The target is human Netrin-5, NTR domain: CQNYCNMSDTRVHMSLRRYCQQDHVLRAQVLASEAAGPAWQRLAVRVLAVYKQRAQPVRRGDQDAWVPRADLTCGCLRLQPGTDYLLLGSAVGDPDPTRLILDRHGLALPWRPRWARPLKRLQQEERAGGC

The starting antibody Fv, numbered sequentially along each chain: VH: EVQLVESGAEVKKPGSSVKVSCKASGGTISSYYISWVRQAPGQGLEWMGRILTAEGTIRYAQKFQGRVTITADESTSTAYMELSSLRSEDTAVYYCARANRSSLLSPLDYWGQGTTVTVSS VL: QSALTQPASVSGSLGQSVTISCTGTSSDVGNLLSVSWYQQHPGKAPNLMIYDTNRQSGVSNRFSGSKSGNTASLTISGLQAEDEADYYCSSVPVNLNRVFGGGTKLTVL

All structures and binding outcomes here are computed predictions, with no affinity measurements behind them.

The first variant was VH S31G + VH S102P + VL L33F. VH S31 had no steady contact, VH S102 made a backbone-to-backbone hydrogen bond with target D64, and VL L33 rested against target L31. It scored level with the starting design, which remained the incumbent, the best design so far. The proline kept the backbone bond, while the phenylalanine only grazed target L31 in a shifted pose.

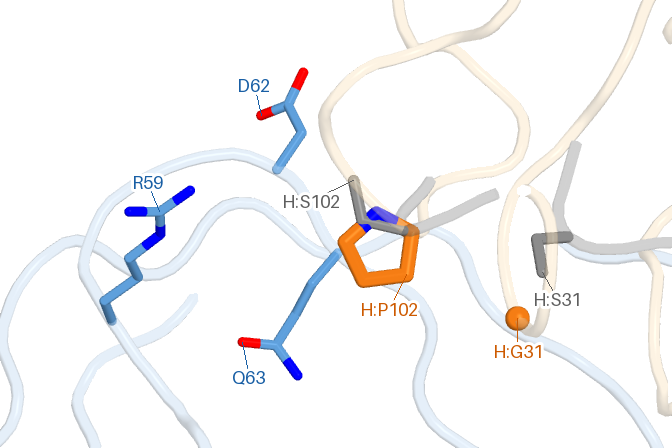
VH S31G + S102P near target R59, D62 and Q63, with old side chains gray, new ones orange and target residues blue. Throughout, dashed lines are the polar contacts of just the one model drawn; a bond that most other predictions lack is treated as absent in the text.

Next came VL L33V + S34Y + L96V. The leucines had covered target L31, A32 and E34, and the serine had hydrogen-bonded to target R46 and D62. The result was a predicted loss. The valines still reached target L31 and E34, but the tyrosine engaged only D62, and VH L104 lost its backbone bond to target D64. Fewer polar links may explain the drop.

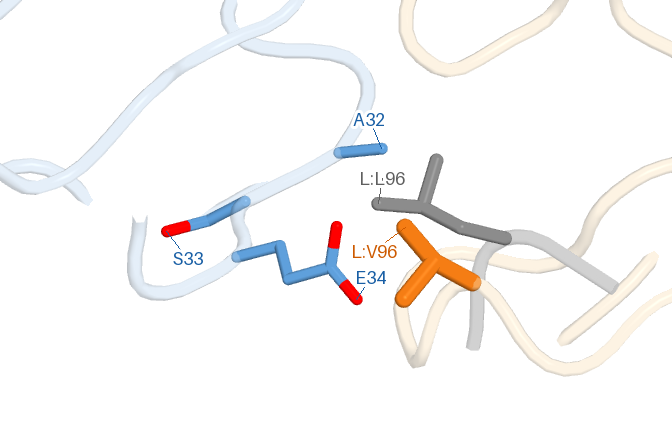
VL L96V beside target A32, S33 and E34.

VH E55Y + VH S102G + VL L33F replaced a glutamate that formed a salt bridge with target R42 and leaned on W66, along with the residues contacting target D64 and L31. It scored below the incumbent. The tyrosine hydrogen-bonded to target D96 and R99, and the glycine paired with the backbone of target Q63 and D64. These additions apparently did not repay the loss of two salt bridges, the glutamate's and that from VL D52 to target R46.

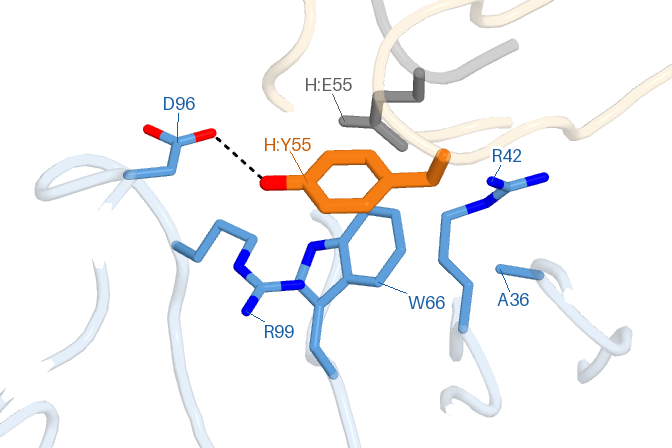
VH E55Y with target A36, R42, W66, D96 and R99.

In VH S103H + VH L104S + VL S34K + VL V94N, the old VH residues had lain against target D62 and Q63, and E34, R42 and A44, respectively. VL S34 had bonded to target R46 and D62, while VL V94 was peripheral. The prediction was essentially unchanged. VH S104 traded packing for another hydrogen bond to target D64. The lysine paired with target D62 but sat near the like-charged R46, so benefits and costs may have cancelled.

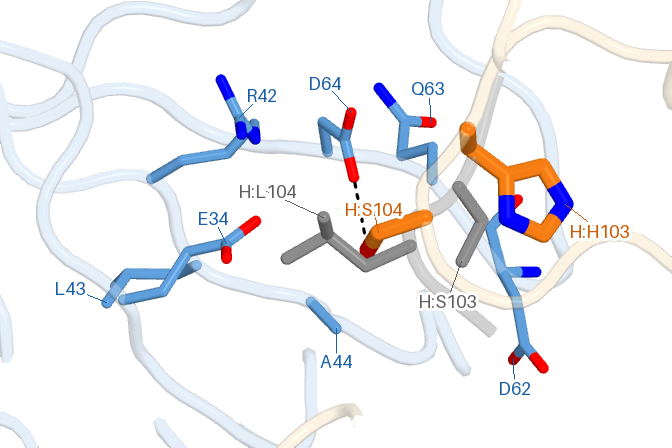
VH S103H + L104S among target E34, R42, L43, A44, D62, Q63 and D64.

VH E55Y + R101N + S102H + L105Y altered the partners of target R42 and D64, an arginine skirting target D64 and D96, and a leucine against target L31 and A44. It tied with the incumbent. VH Y55 found a backbone bond to target G37 and VH N101 one to target R42, while VH Y105 retained only target A44. Both backbone bonds to target D64 disappeared, suggesting a roughly even exchange.

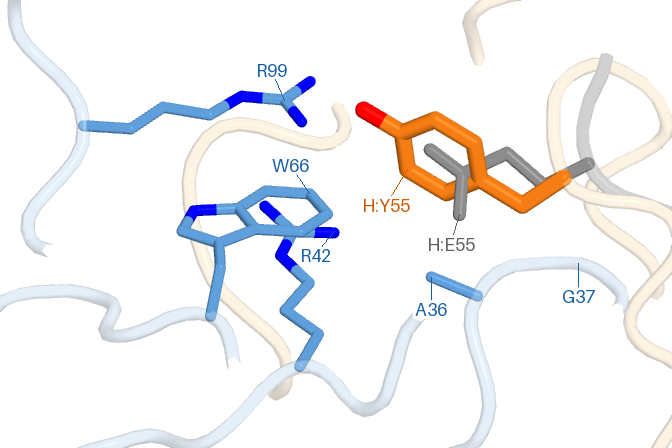
VH E55Y near target A36, G37, R42, W66 and R99, with the old binder laid onto the new pose.

The next variant, VH E55Y + VH S103G + VL Q56A, changed the glutamate paired with target R42, the serine against target D62 and Q63, and a glutamine without steady contacts. A predicted loss followed. The tyrosine spread across target A36, W40, W66 and R99, but the glycine made little contact. VL Y51 and D52 also released target D62 and R46, though they had done so in the preceding tie too, so that alone is no explanation.

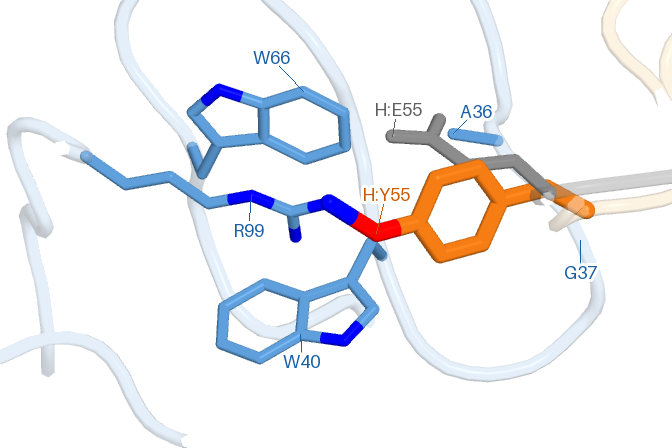
VH E55Y with target A36, G37, W40, W66 and R99, the old binder superimposed on the new pose.

VL S34Q alone lengthened the side chain that hydrogen-bonded to target R46 and D62. It scored about the same as the incumbent. The glutamine held only target D62, and the salt bridges from VH R50 and E55 to target E34 and R42 were lost, while VH R101 gained a bond to target T98. Some polar links therefore seemed dispensable.

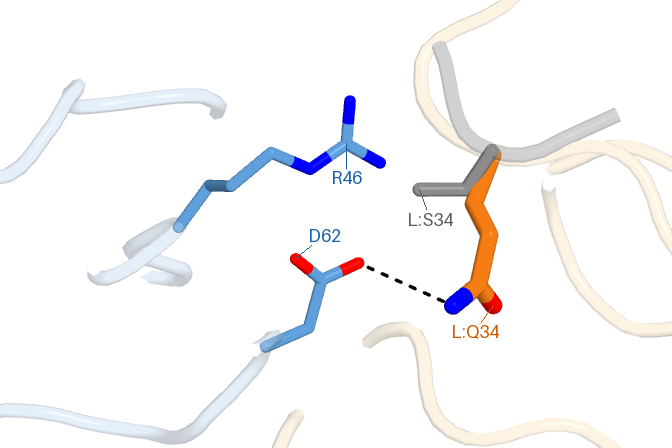
VL S34Q beside target R46 and D62.

VH Y33F + VH S103G + VL L33F removed a tyrosine hydrogen-bonded to target D64, the serine against target D62 and Q63, and the leucine on target L31. This was a predicted gain, and it became the incumbent. VL F33 rested on target L31, while both new VH residues made only glancing contact. Nearby, VH S102 gained a backbone bond to target R42 and VH L104 reached target L43. CDR-H3 may have settled more favorably, but no single substitution could be credited.

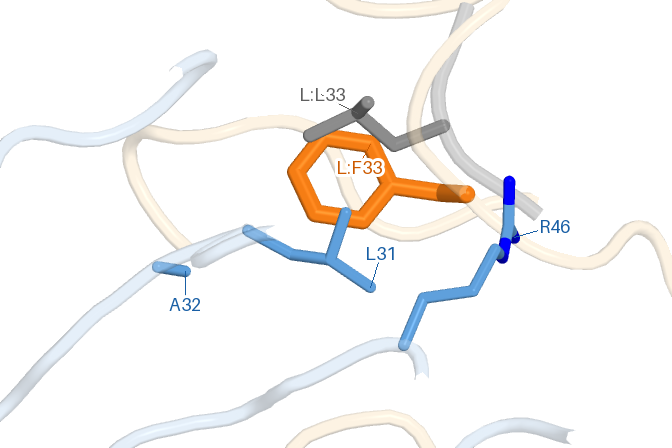
VL L33F with target L31, A32 and R46.

On that background, VH L52D + E55Y + S102K changed three neighbors of target R42: the leucine brushed it, the glutamate formed a salt bridge, and the serine offered a backbone bond. The variant scored below the incumbent. The aspartate formed no replacement bridge, the tyrosine engaged target A36, W66 and R99, and the lysine hardly made contact. Adding positive charge near target R42 while removing its acidic partner was plausibly unfavorable.

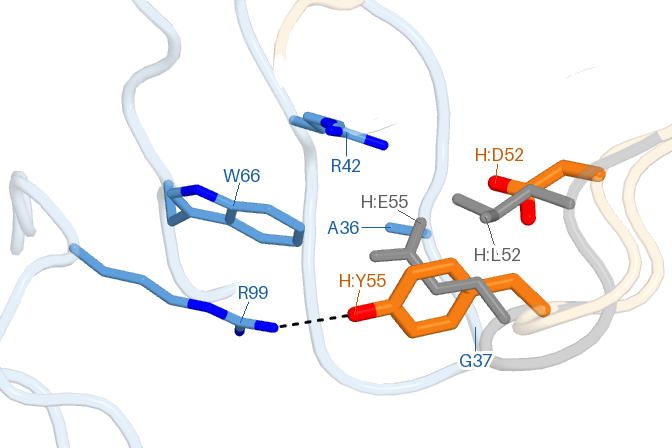
VH L52D + E55Y near target A36, G37, R42, W66 and R99.

VH R50Y + E55L + T57N replaced the salt-bridge partners of target E34 and R42, plus a threonine against target E34. The predicted loss was large. The Fv adopted a different pose, with the tyrosine bonded to target R46, the leucine on G82 and the asparagine at Q29 and L31. Removing both charges together probably cost it the complementarity that had set its orientation.

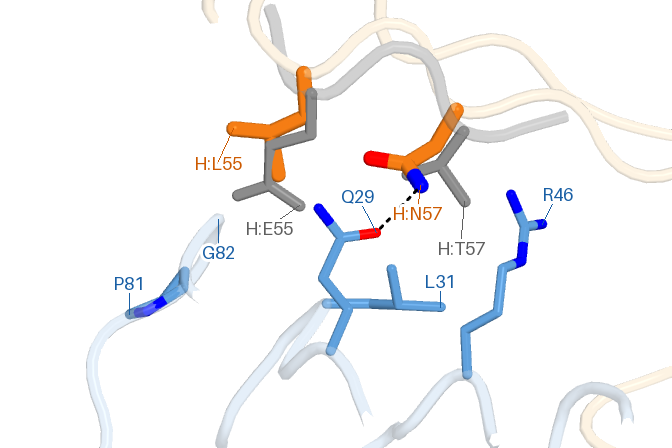
VH E55L + T57N with target Q29, L31, R46, P81 and G82, the old binder laid onto the new pose.

Then came VH S102G + VH G103S + VL L32Y + VL F33Y. VH S102 had bonded to target R42 and VL F33 had covered target L31, while the other two made little or no contact. It fell below the incumbent. VL Y33 moved to target Q29 and R46, VL Y32 found no partner, and the two VH residues only skimmed the surface. Giving up the hydrophobic contact with target L31 may have contributed.

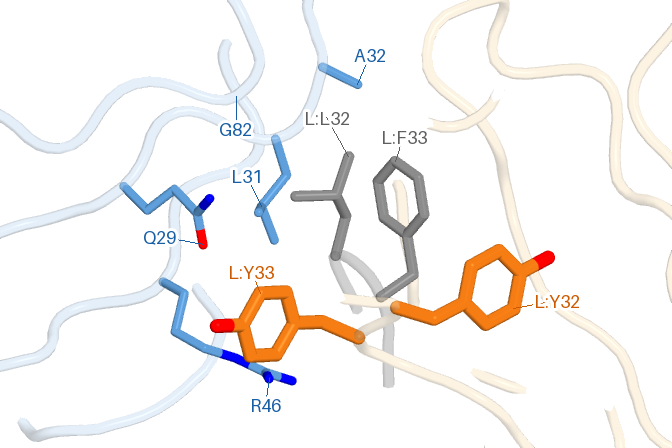
VL L32Y + F33Y near target Q29, L31, A32, R46 and G82.

VH G103S + VL N31G + VL L32G + VL Q56A involved lightly engaged positions. VH G103 grazed target R42 and D64, VL N31 grazed target R46, and the others had no steady partner. It scored above the incumbent, and all four substitutions were carried forward. The restored serine lay against target D62, and the backbone of VL G32 bonded to target Q29 and R46. VH R101 took over the backbone bond to target R42 as VH S102 returned to target D64. Glycine's conformational freedom may have let CDR-L1 present its backbone, although that effect was not isolated.

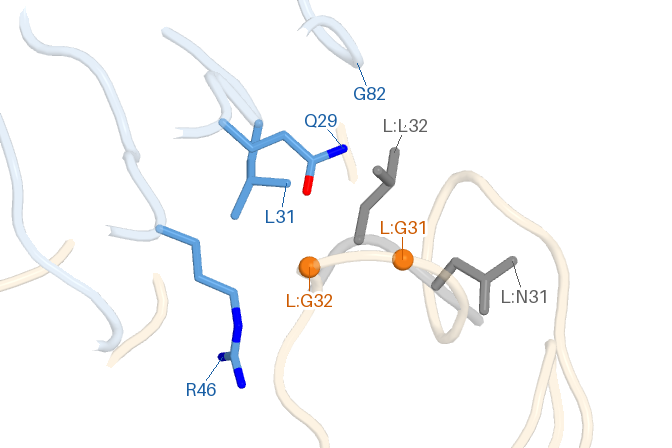
VL N31G + L32G beside target Q29, L31, R46 and G82.

VH E55Y was then made alone, where the glutamate now bridged target R42 and R99. There was no appreciable predicted change. The tyrosine lay against target A36 and W66 and hydrogen-bonded to R99 and the G37 backbone, apparently a fair trade for the charge pairs on this background. The incumbent kept its glutamate.

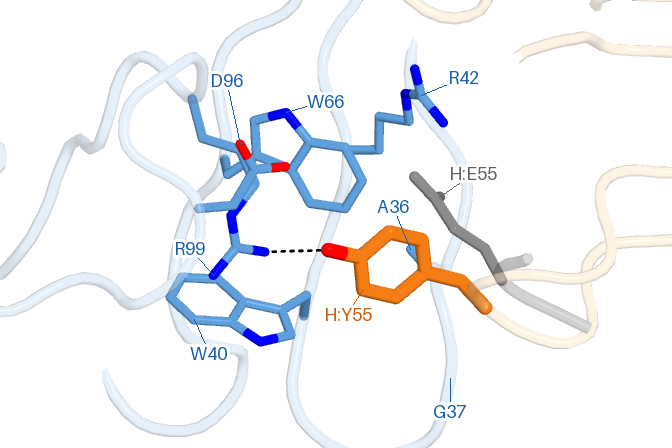
VH E55Y among target A36, G37, W40, R42, W66, D96 and R99.

VH E55Q + S102Y + S103N neutralized that same glutamate and enlarged the serines contacting target D64 and D62. It scored far below the incumbent. No reliable pose emerged, so new contacts could not be read. Crowding in CDR-H3 combined with the missing charge is one possible cause.

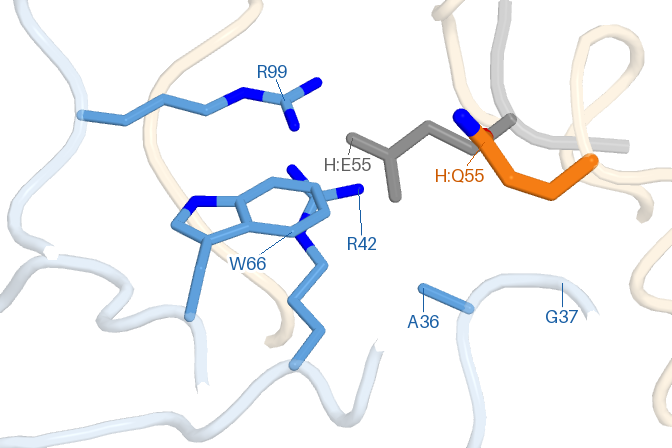
VH E55Q with target A36, G37, R42, W66 and R99.

VL D52W exchanged the aspartate paired with target R46 for a large aromatic residue. This brought a predicted loss. Tryptophan can stack against arginine, but here it scarcely reached it, and VH S102 also lost its backbone bond to target D64. As a lone substitution, it suggested that a small acid suits this position better than aromatic bulk.

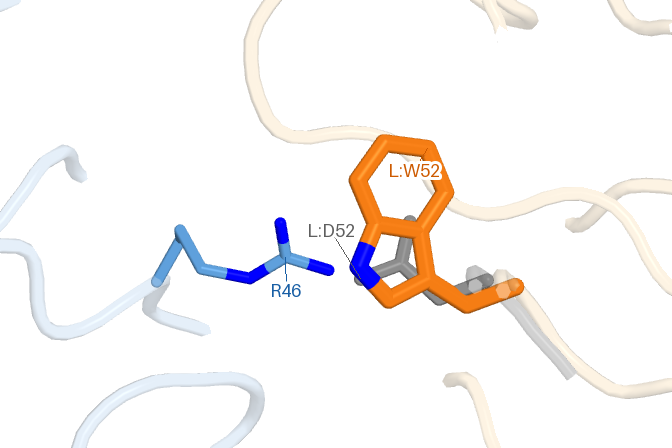
VL D52W beside target R46.

VH I58T changed a CDR-H2 residue with no steady target contact. A slight predicted gain made it the new incumbent. The threonine had no steady partner either, so the contacts did not explain the difference.

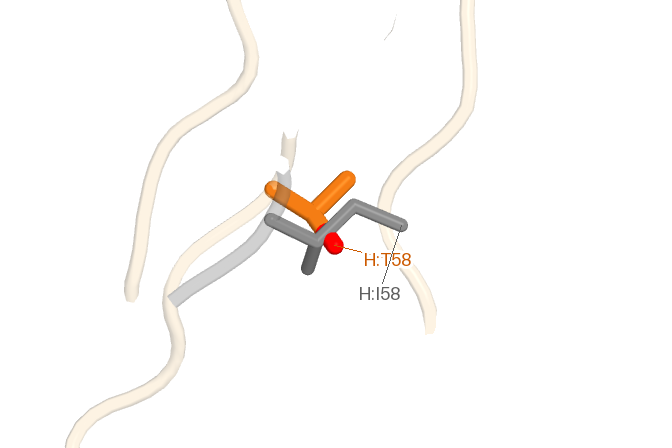
VH I58T, with no target residue close enough to be drawn.

VH R101H + VH L105H + VL G32W + VL F33E altered two loops. VH R101 had bonded to target R42 and D96, VH L105 had covered target L31, A44 and D62, VL G32 had bonded to target R46, and VL F33 had rested on target L31. A large predicted loss resulted, and the Fv could not be placed with confidence. Polar groups facing a hydrophobic patch, bulk in place of glycine and a lost salt bridge could each have contributed.

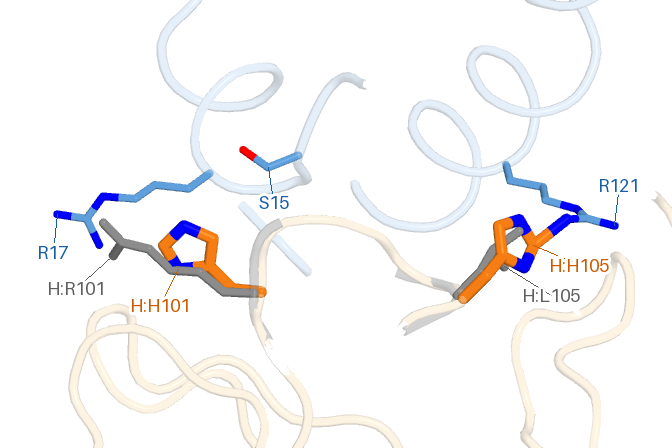
VH R101H + L105H near target S15, R17 and R121, with the old binder laid onto the new pose.

The best design overall was therefore the VH I58T variant, which scored far above the start and had a confidently predicted interface. It carried VH Y33F + I58T and VL N31G + L32G + L33F + Q56A, with VH S103 back to its original identity.

Its sequence: VH: EVQLVESGAEVKKPGSSVKVSCKASGGTISSYFISWVRQAPGQGLEWMGRILTAEGTTRYAQKFQGRVTITADESTSTAYMELSSLRSEDTAVYYCARANRSSLLSPLDYWGQGTTVTVSS VL: QSALTQPASVSGSLGQSVTISCTGTSSDVGGGFSVSWYQQHPGKAPNLMIYDTNRASGVSNRFSGSKSGNTASLTISGLQAEDEADYYCSSVPVNLNRVFGGGTKLTVL

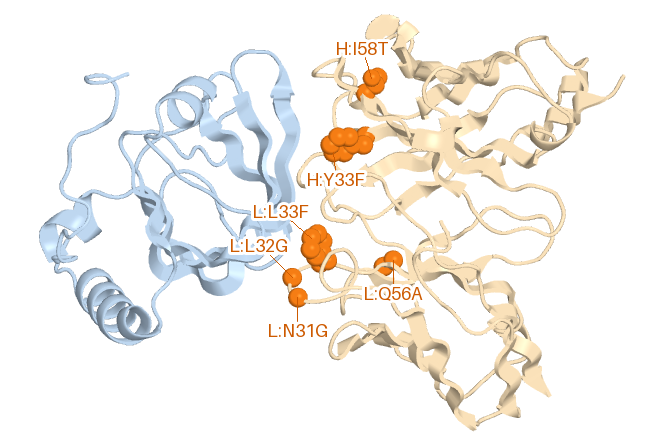
The whole final complex, with the target pale blue, the binder pale orange and side chains that differ from the start as orange spheres.

Taken together, the predictions favor a binder that covers the exposed strands of this domain with hydrophobic side chains and meets the surrounding charges with opposite ones. The packing came from VH L104 over target E34, R42, A44 and D64, VH L105 over target L31, A44 and D62, VL F33 on target L31, and VL L96 at target A32 and E34. Around them, VH R50 and R59 paired with target E34, VH R101 with target D96, VH E55 with target R99, and VL D52 with target R46. Tyrosine was tolerated at VH 55 but offered no predicted advantage.

They also favor small residues where the loops approach the target: VH S102 for its backbone bond to target D64, VH S103 against target D62, and VL G32 for its backbone bond to target R46, with VL S34 and Y51 hydrogen-bonding to target D62. They argue against aromatic bulk at VL 52, removing several CDR-H2 charges at once, and making the residues over target L31 polar, although the last two warnings rest on combined substitutions.